# Fitting a minibinder to a sulfatase-modifying factor enzyme-like domain

An exposed protein strand poses a two-part chemical problem. A partner must give up its own hydrogen bonds to water to pair with that backbone, and must also fit its side chains to the surrounding mixture of greasy and charged groups. Here the strand belonged to a sulfatase-modifying factor enzyme-like domain-containing protein from Micrococcales, and the partner was a 64-residue minibinder. All structures were predicted, and the binding verdicts were computed from their interfaces rather than measured.

Target sequence: MQSYLHLDSNALSAAESLRPAYTRGADGRTVTWDPTADGYRLPTEAEWEYACRAGTTSPTYGPLEDIAWTSLDHLAGPQPVGQKKANPWGLHDTLGNVWEWCWDYADPARYGDYRTLRGGGWADEPWSVRASVRRGSAPDAVLEDVGLRMARGPVGTDGEAQGWSHEADRERAGLRGPLPVGWTPLREIAR

Starting binder: GKSNLIVINAAPNDDDDDDDIEEDIKKIVKAIRELEDKVDDGEDFASVIVKTKNGIYAIAVKRR

In silico complex, binder last:
Amino acid sequence: MQSYLHLDSNALSAAESLRPAYTRGADGRTVTWDPTADGYRLPTEAEWEYACRAGTTSPTYGPLEDIAWTSLDHLAGPQPVGQKKANPWGLHDTLGNVWEWCWDYADPARYGDYRTLRGGGWADEPWSVRASVRRGSAPDAVLEDVGLRMARGPVGTDGEAQGWSHEADRERAGLRGPLPVGWTPLREIAR
Amino acid sequence: GKSNLIVINAAPNDDDDDDDIEEDIKKIVKAIRELEDKVDDGEDFASVIVKTKNGIYAIAVKRR
């Protein structure tokens, strides 16, 4: 069975004669991003949330039953994109259906090389399907409720932050006991 | 800034293999160029759904 996405960012970059954004090391695990490349890439977490909200400020850009595939739909798997109502920019399924990879580390102080997942999936309860919710997973994990979307274009000038902050990470590390990966503490979510 | 943000979401297609993936790429690139023309003409964003036998692609272009 094919993976969730057939499309390779490097193949799409080559089709437009763009320089690829990523270089994979010989160990098959190390991936380097060249932010000067013009090819297709994973969004940063900031880019993802910016596109998801599309100018809206509420936790969701509409009633969840209209915009997202969630546990309320009682599904056995992901659904074809574009069936639910789009956000104001015409993007579909940014909330629900599958969690989406972002380039940013989820919690490097606690979970090392785990990358961020955003948006929630087809099996998640409504409280996990909000624009601000963050999850993390190992970058080599293959999960039936995880996919990706690609971006191209300039990244913001706050590349060191990239939806994650060294200062916020140090504050989180000062909390007693480990925080679960994938769910931000309620005070982070309520922001 | 003249650079646009381009976002592509794709759904899996369980009933097929990788035949015609190059055709899908051609359709996606054509759609992106058409959306970029709309944004260049003054729209803040444009979007389209591209359905193929290999998958469904939701594409948006946003002017930055």
């Amino acid at each position: 069975m094919q993976s969730y996405l057939h499309l390779d960012s490097n193949a799409l970059s080559a089709a437009e004669s763009l320089r690829p954004a990523y270089t994979r090391g010989a160990d098959g695990r190390t991936v380097t991003w060249d932010p000067t490349a013009d090819g297709y890439r994973l969004p940063t977490e900031a880019e993802w949330e910016y596109a998801c909200r599309a100018g809206t400020t509420s936790p969701t850009y509409g009633p969840l039953e209209d915009i997202a595939w969630t546990s309320l739909d009682h599904l056995a798997g992901p659904q074809p994109v574009g069936q639910k109502k789009a956000n104001p920019w015409g993007l579909h399924d940014t909330l629900g259906n599958v969690w989406e990879w972002c380039w940013d580390y989820a919690d490097p102080a606690r979970y090392g090389d785990y990358r961020t997942l955003r948006g929630g999936g087809w099996a998640d309860e409504p409280w996990s399907v909000r624009a601000s919710v963050r999850r993390g997973s190992a970058p080599d994990a293959v999960l039936e409720d995880v996919g990706l979307r690609m971006a191209r274009g300039p990244v913001g000038t706050d590349g060191e932050a990239q939806g994650w902050s060294h200062e916020a990470d140090r504050e989180r590390a000062g909390l007693r006991g480990p925080l679960p990966v994938g769910w931000t503490p309620l005070r982070e979510i309520a922001r | 800034g003249k650079s646009n943000l381009i976002v592509i979401n794709a759904a899996p297609n369980d009933d097929d293999d990788d035949d015609d993936i190059e055709e899908d790429i051609k359709k996606i690139v054509k759609a992106i160029r058409e959306l970029e023309d709309k944004v260049d003409d003054g729209e803040d964003f444009a979007s389209v759904i591209v359905k193929t036998k290999n998958g469904i692609y939701a594409i948006a272009v946003k002017r930055r």

In the starting model, the binder's first strand paired with target M150 and R152. Its helix lay against target A11, L12, E16 and Y40, and its other strands met the loop spanning target P88 to L91. Each candidate was built on the running best and compared with it.

## V7F

Binder V7, on the first strand, rested against target L91 and R149. V7F was predicted to strengthen binding greatly, and became the running best.

The phenylalanine kept those neighbors and also reached target A51 and A151. Elsewhere, binder L5 settled against target Y50, and binder N9 gained a hydrogen bond to target R149. The larger ring probably filled a hydrophobic recess that valine had left partly empty.

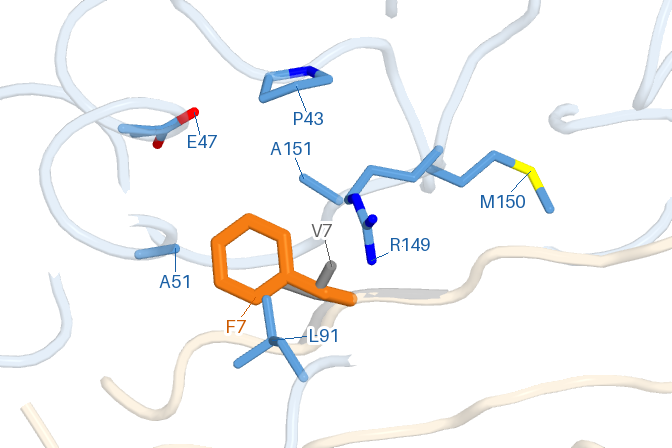
V7F beside target A51, L91, R149 and A151, with the old side chain gray, the new one orange and target residues blue. Dashes in these pictures mark polar contacts in a single prediction; the text follows the consensus of the predictions, so the two can differ.

## A11D

Binder A11, in the loop after the first strand, touched target P80. Introducing A11D gave no real shift in predicted binding, so the running best stayed.

The aspartate still touched P80 and hydrogen-bonded to the backbone of target V81, but binder N9 lost its bond to target R149. The gain and loss may have canceled.

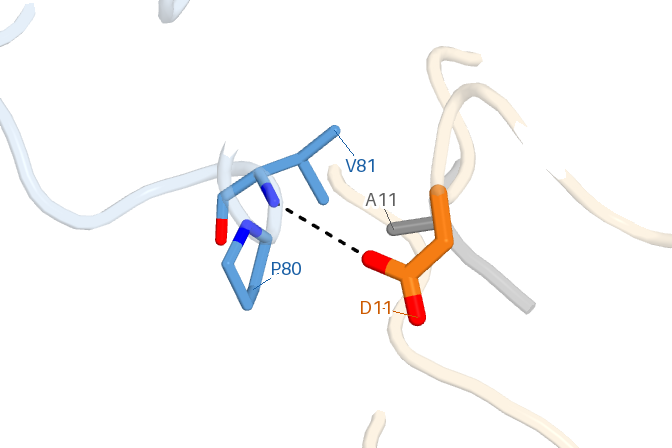
A11D with target P80 and V81.

## L5P+I6V+S47E

Binder L5 lay against target Y50 and G153, binder I6 paired with the backbone of target R152, and binder S47 touched target G90. The modelled interaction of L5P+I6V+S47E lost much of the running best's strength, and the candidate was dropped.

It could not be placed reliably on the target. Proline lacks a backbone amide hydrogen and can disturb a strand, while glutamate might crowd G90, but this candidate could not separate those possibilities.

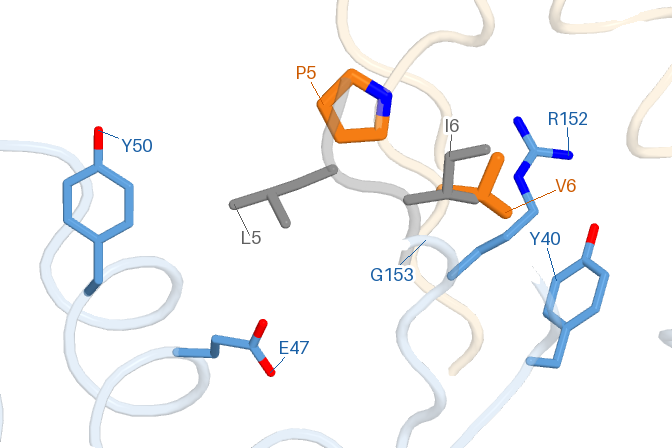
L5P and I6V with target Y40, Y50, R152 and G153.

## I49T

Binder I49, on the second strand, only grazed target G82 and H92. The I49T variant was predicted to bind less strongly than the running best and was set aside.

Threonine made no lasting target contact, although binder I25 gained one with target A11. The contacts hardly explain the decline; isoleucine may have supported the binder's own packing.

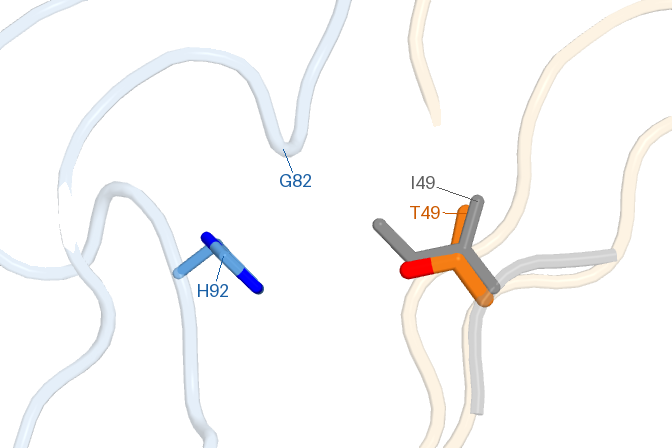
I49T with target G82 and H92.

## I6H+V29H+R64H

Binder I6 leaned on target R152 while pairing with its backbone. On the binder helix, V29 touched target E16, and the terminal binder R64 hydrogen-bonded to the backbone of target P154. The affinity of I6H+V29H+R64H was estimated to be far lower than that of the running best, which was kept.

No trustworthy binding arrangement emerged. Polar rings may have fitted poorly where branched hydrocarbons had sat, but no single histidine could be blamed.

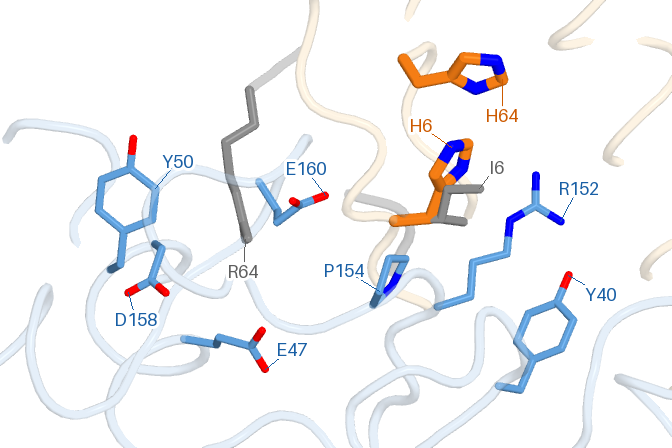
I6H and R64H with target Y40, E47, R152 and P154.

## A11D+I56N+R64Q

Binder A11 touched target P80, binder I56 on the third strand rested on target V81, and binder R64 bonded to the backbone of target P154. A11D+I56N+R64Q strengthened predicted binding, and all three mutations joined V7F in the running best.

D11 again bonded to the backbone of target V81, and binder P12 now nestled against target P78 and Q79. N56 only brushed V81, as Q64 did target P154 and Q162. A11D alone had been neutral, so the gain presumably needed at least one of its companions. A smaller residue at 56 may have let the binder loop settle closer.

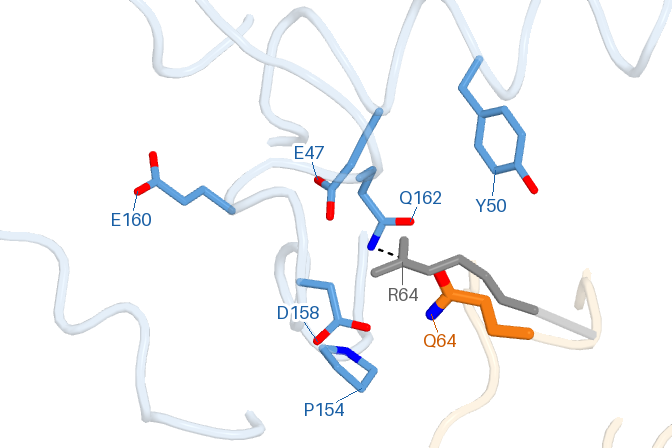
R64Q with target E47, P154 and Q162.

## L5P+A10M+I21K

Binder L5 rested on target Y50, binder A10 skimmed target V81, and binder I21 had no consistent target partner. Introducing L5P+A10M+I21K left predicted binding about level, and the mutations were not kept.

P5 met target V155, M10 lay against target L148, and K21 just reached target D8. Binder F7 added target W89 and V155, while binder F45 and A60 lost target P88 and L91, respectively. The interface seemed to trade contacts evenly, showing that proline at 5 could be accommodated in this combination.

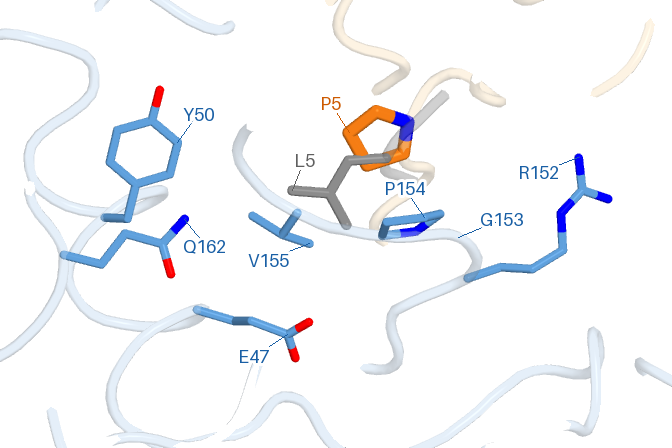
L5P with target Y50, P154 and V155.

## N9G+Y57M+A60L

Binder N9 hydrogen-bonded to target R149 and the backbone of target H92. On the binder's third strand, Y57 grazed target V81 and A60 sat against target L91. The interaction computed for N9G+Y57M+A60L was far weaker than that of the running best, so it was discarded.

The binder shifted. G9 lost the asparagine's hydrogen bonds, M57 remained marginal, and L60 touched target W89 and L91. Binder D11 came away from target P80 and V81. Losing a polar anchor, adding bulk at 60, or both could have displaced the binder.

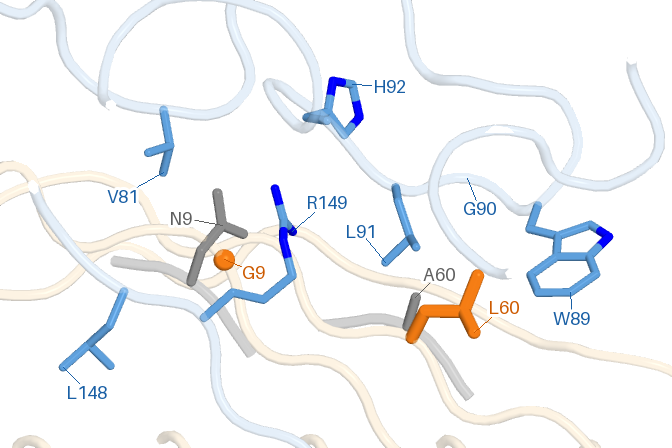
N9G and A60L with target W89, L91, H92 and R149.

## F7V+N9I+D11R

Binder F7 occupied the recess by target A51, L91, R149 and A151. Binder N9 bonded to target H92 and R149, and binder D11 to the backbone of target V81. The F7V+N9I+D11R variant was expected to bind much less strongly than the running best and went no further.

V7 now met target Y40 and R152, I9 paired with target M150, and R11 paired with target L148 while forming a salt bridge to target D8. Binder I6 lost target R152. The strand had apparently slipped out of register, and even a new salt bridge did not compensate.

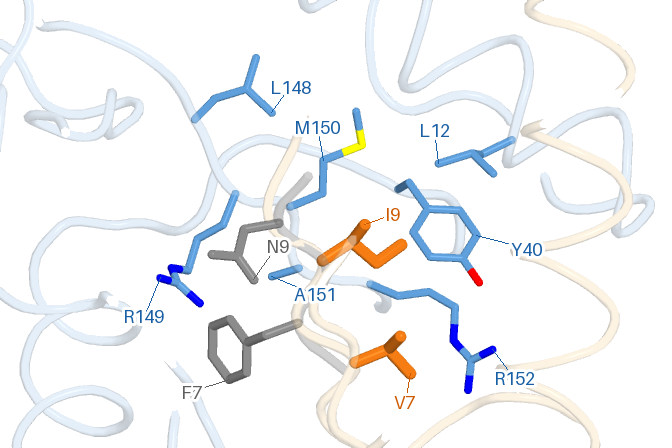
F7V and N9I with target Y40, R149, M150 and R152.

## L5P

Binder L5 lay against target Y50, just before the paired stretch of strand. With L5P alone, estimated affinity was far lower than that of the running best, and leucine stayed.

The model found no dependable placement. Proline probably disturbed the start of the strand and cost the Y50 contact. Its earlier tolerance on this same background suggested that A10M, I21K or both had compensated.

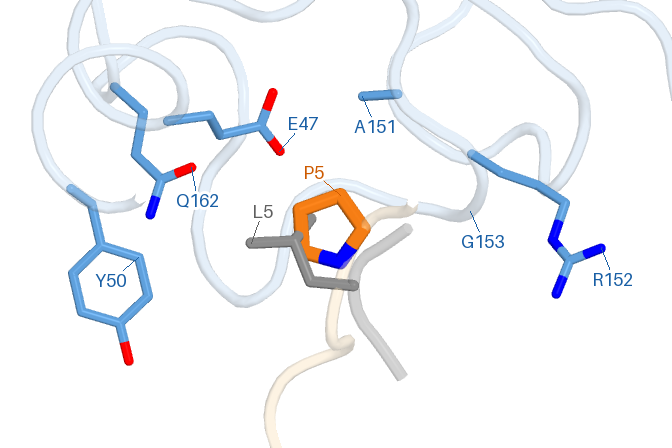
L5P with target Y50, R152 and G153.

## S3A+N9G+F45Y

Binder S3 lightly touched target P154, binder N9 bonded to target H92 and R149, and binder F45 lay across target P88 and W89. S3A+N9G+F45Y weakened predicted binding and was not adopted.

A3 sat against P154, and Y45 kept the ring contacts while adding a hydrogen bond to the P88 backbone. G9, however, scarcely reached R149. Every candidate that replaced N9 had fared worse, making its lost hydrogen bonds a likely cause, though it was never mutated alone.

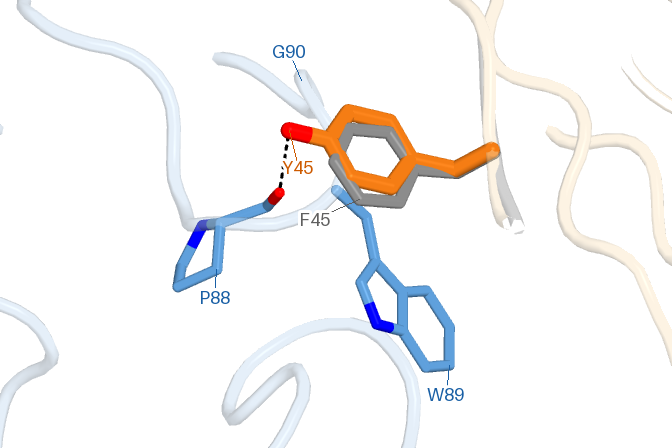
F45Y with target P88, W89 and G90.

## I6V

Binder I6 lay along target R152 and paired with its backbone. Introducing I6V produced no appreciable change in computed binding, so isoleucine remained.

Valine preserved both interactions and also touched target Y40. Both residues are beta-branched and suit strands, which probably made them interchangeable. This also pointed away from I6V as the cause of the decline with L5P+I6V+S47E.

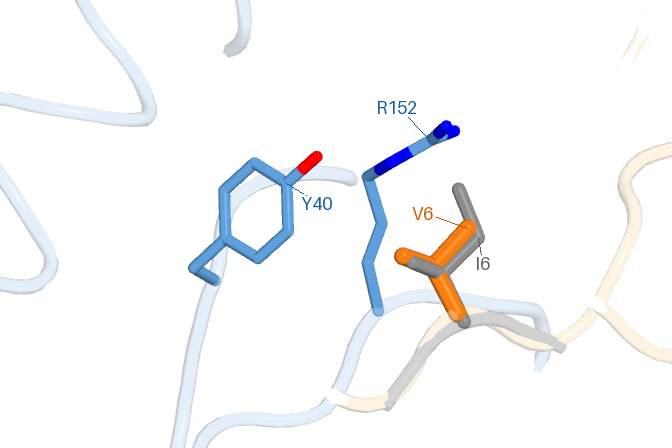
I6V with target Y40 and R152.

## I32V

Binder I32, on the helix, rested against target Y40. The modelled interaction of I32V kept roughly the strength of the running best, without replacing it.

The shorter valine only brushed target Y40 and R152, while binder P12 exchanged target Q79 for V98. Close packing at 32 apparently contributed little.

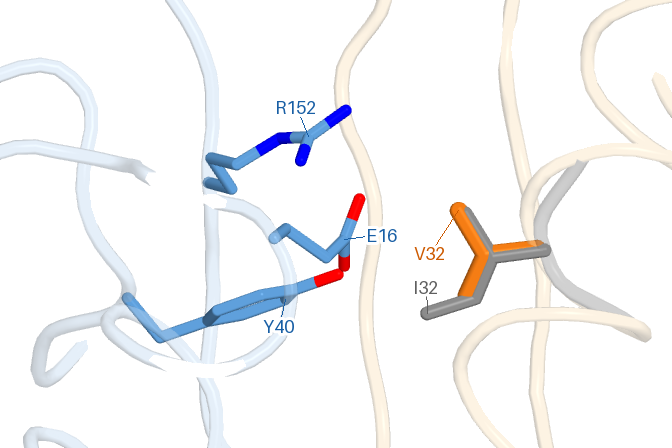
I32V with target E16, Y40 and R152.

## S3G

Binder S3, near the amino terminus, made glancing contact with target P154. The S3G variant was predicted to bind about as strongly as the running best, which stood.

Glycine skimmed P154 too, suggesting that the serine side chain had done little there.

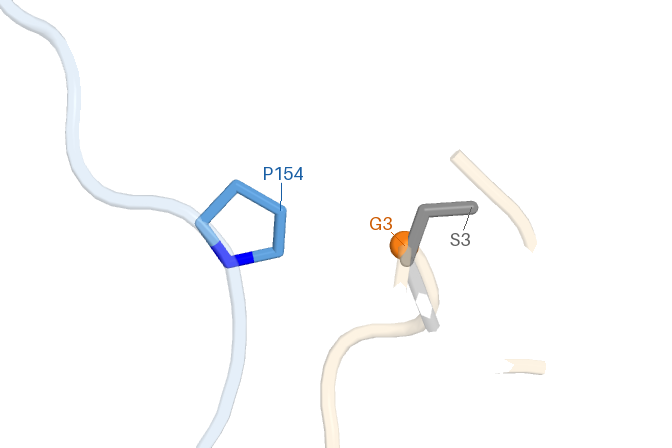
S3G with target P154.

## Q64S

Binder Q64 brushed target P154 and Q162. The affinity of Q64S was estimated to be close to that of the running best, and glutamine was retained.

Serine had no persistent target contact. The glutamine's light touches therefore seemed dispensable.

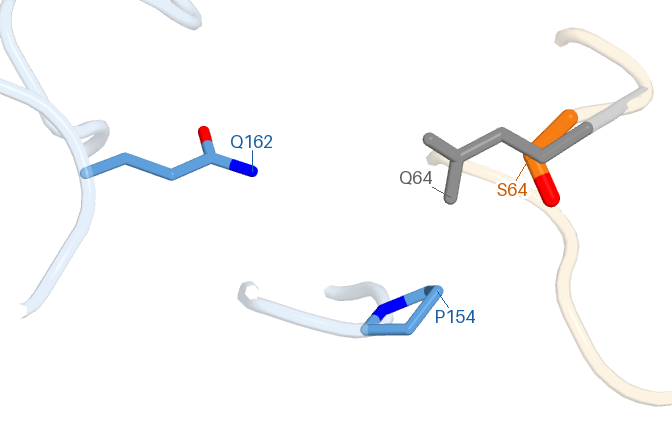
Q64S with target P154 and Q162.

## What this target wants from a binder

The best design overall was V7F+A11D+I56N+R64Q. It had a confidently modelled interface and was predicted to bind far better than the start.

Final binder: GKSNLIFINADPNDDDDDDDIEEDIKKIVKAIRELEDKVDDGEDFASVIVKTKNGNYAIAVKRQ

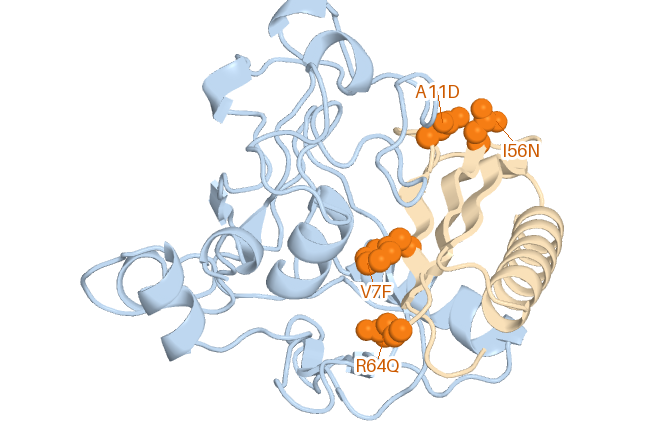
The final complex, with the target pale blue, the binder pale orange and side chains that differ from the start as orange spheres.

The predictions favored a strand held in register, with branched hydrophobic residues at binder 6 and 8 pairing with target R152 and M150. The clearest preference was for phenylalanine over valine at binder 7, against target A51, L91, R149 and A151. Flanking this core, they favored leucine at binder 5 on target Y50, and asparagine at binder 9 bonding to target H92 and R149.

Aspartate at binder 11, reaching the target V81 backbone, was favored only together with I56N+R64Q. Binder F45 on target P88 and W89, and binder E36 in a salt bridge with target R152, also persisted, although their individual contributions were not tested. Binder positions 3, 32 and 64 tolerated smaller side chains.

The predictions argued against proline at binder 5 on its own, threonine at binder 49, and combinations that removed N9 or shifted the strand. Added contacts did not reliably help, and the favored designs kept the strand pairing, the aromatic anchor and the neighboring hydrogen bonds together.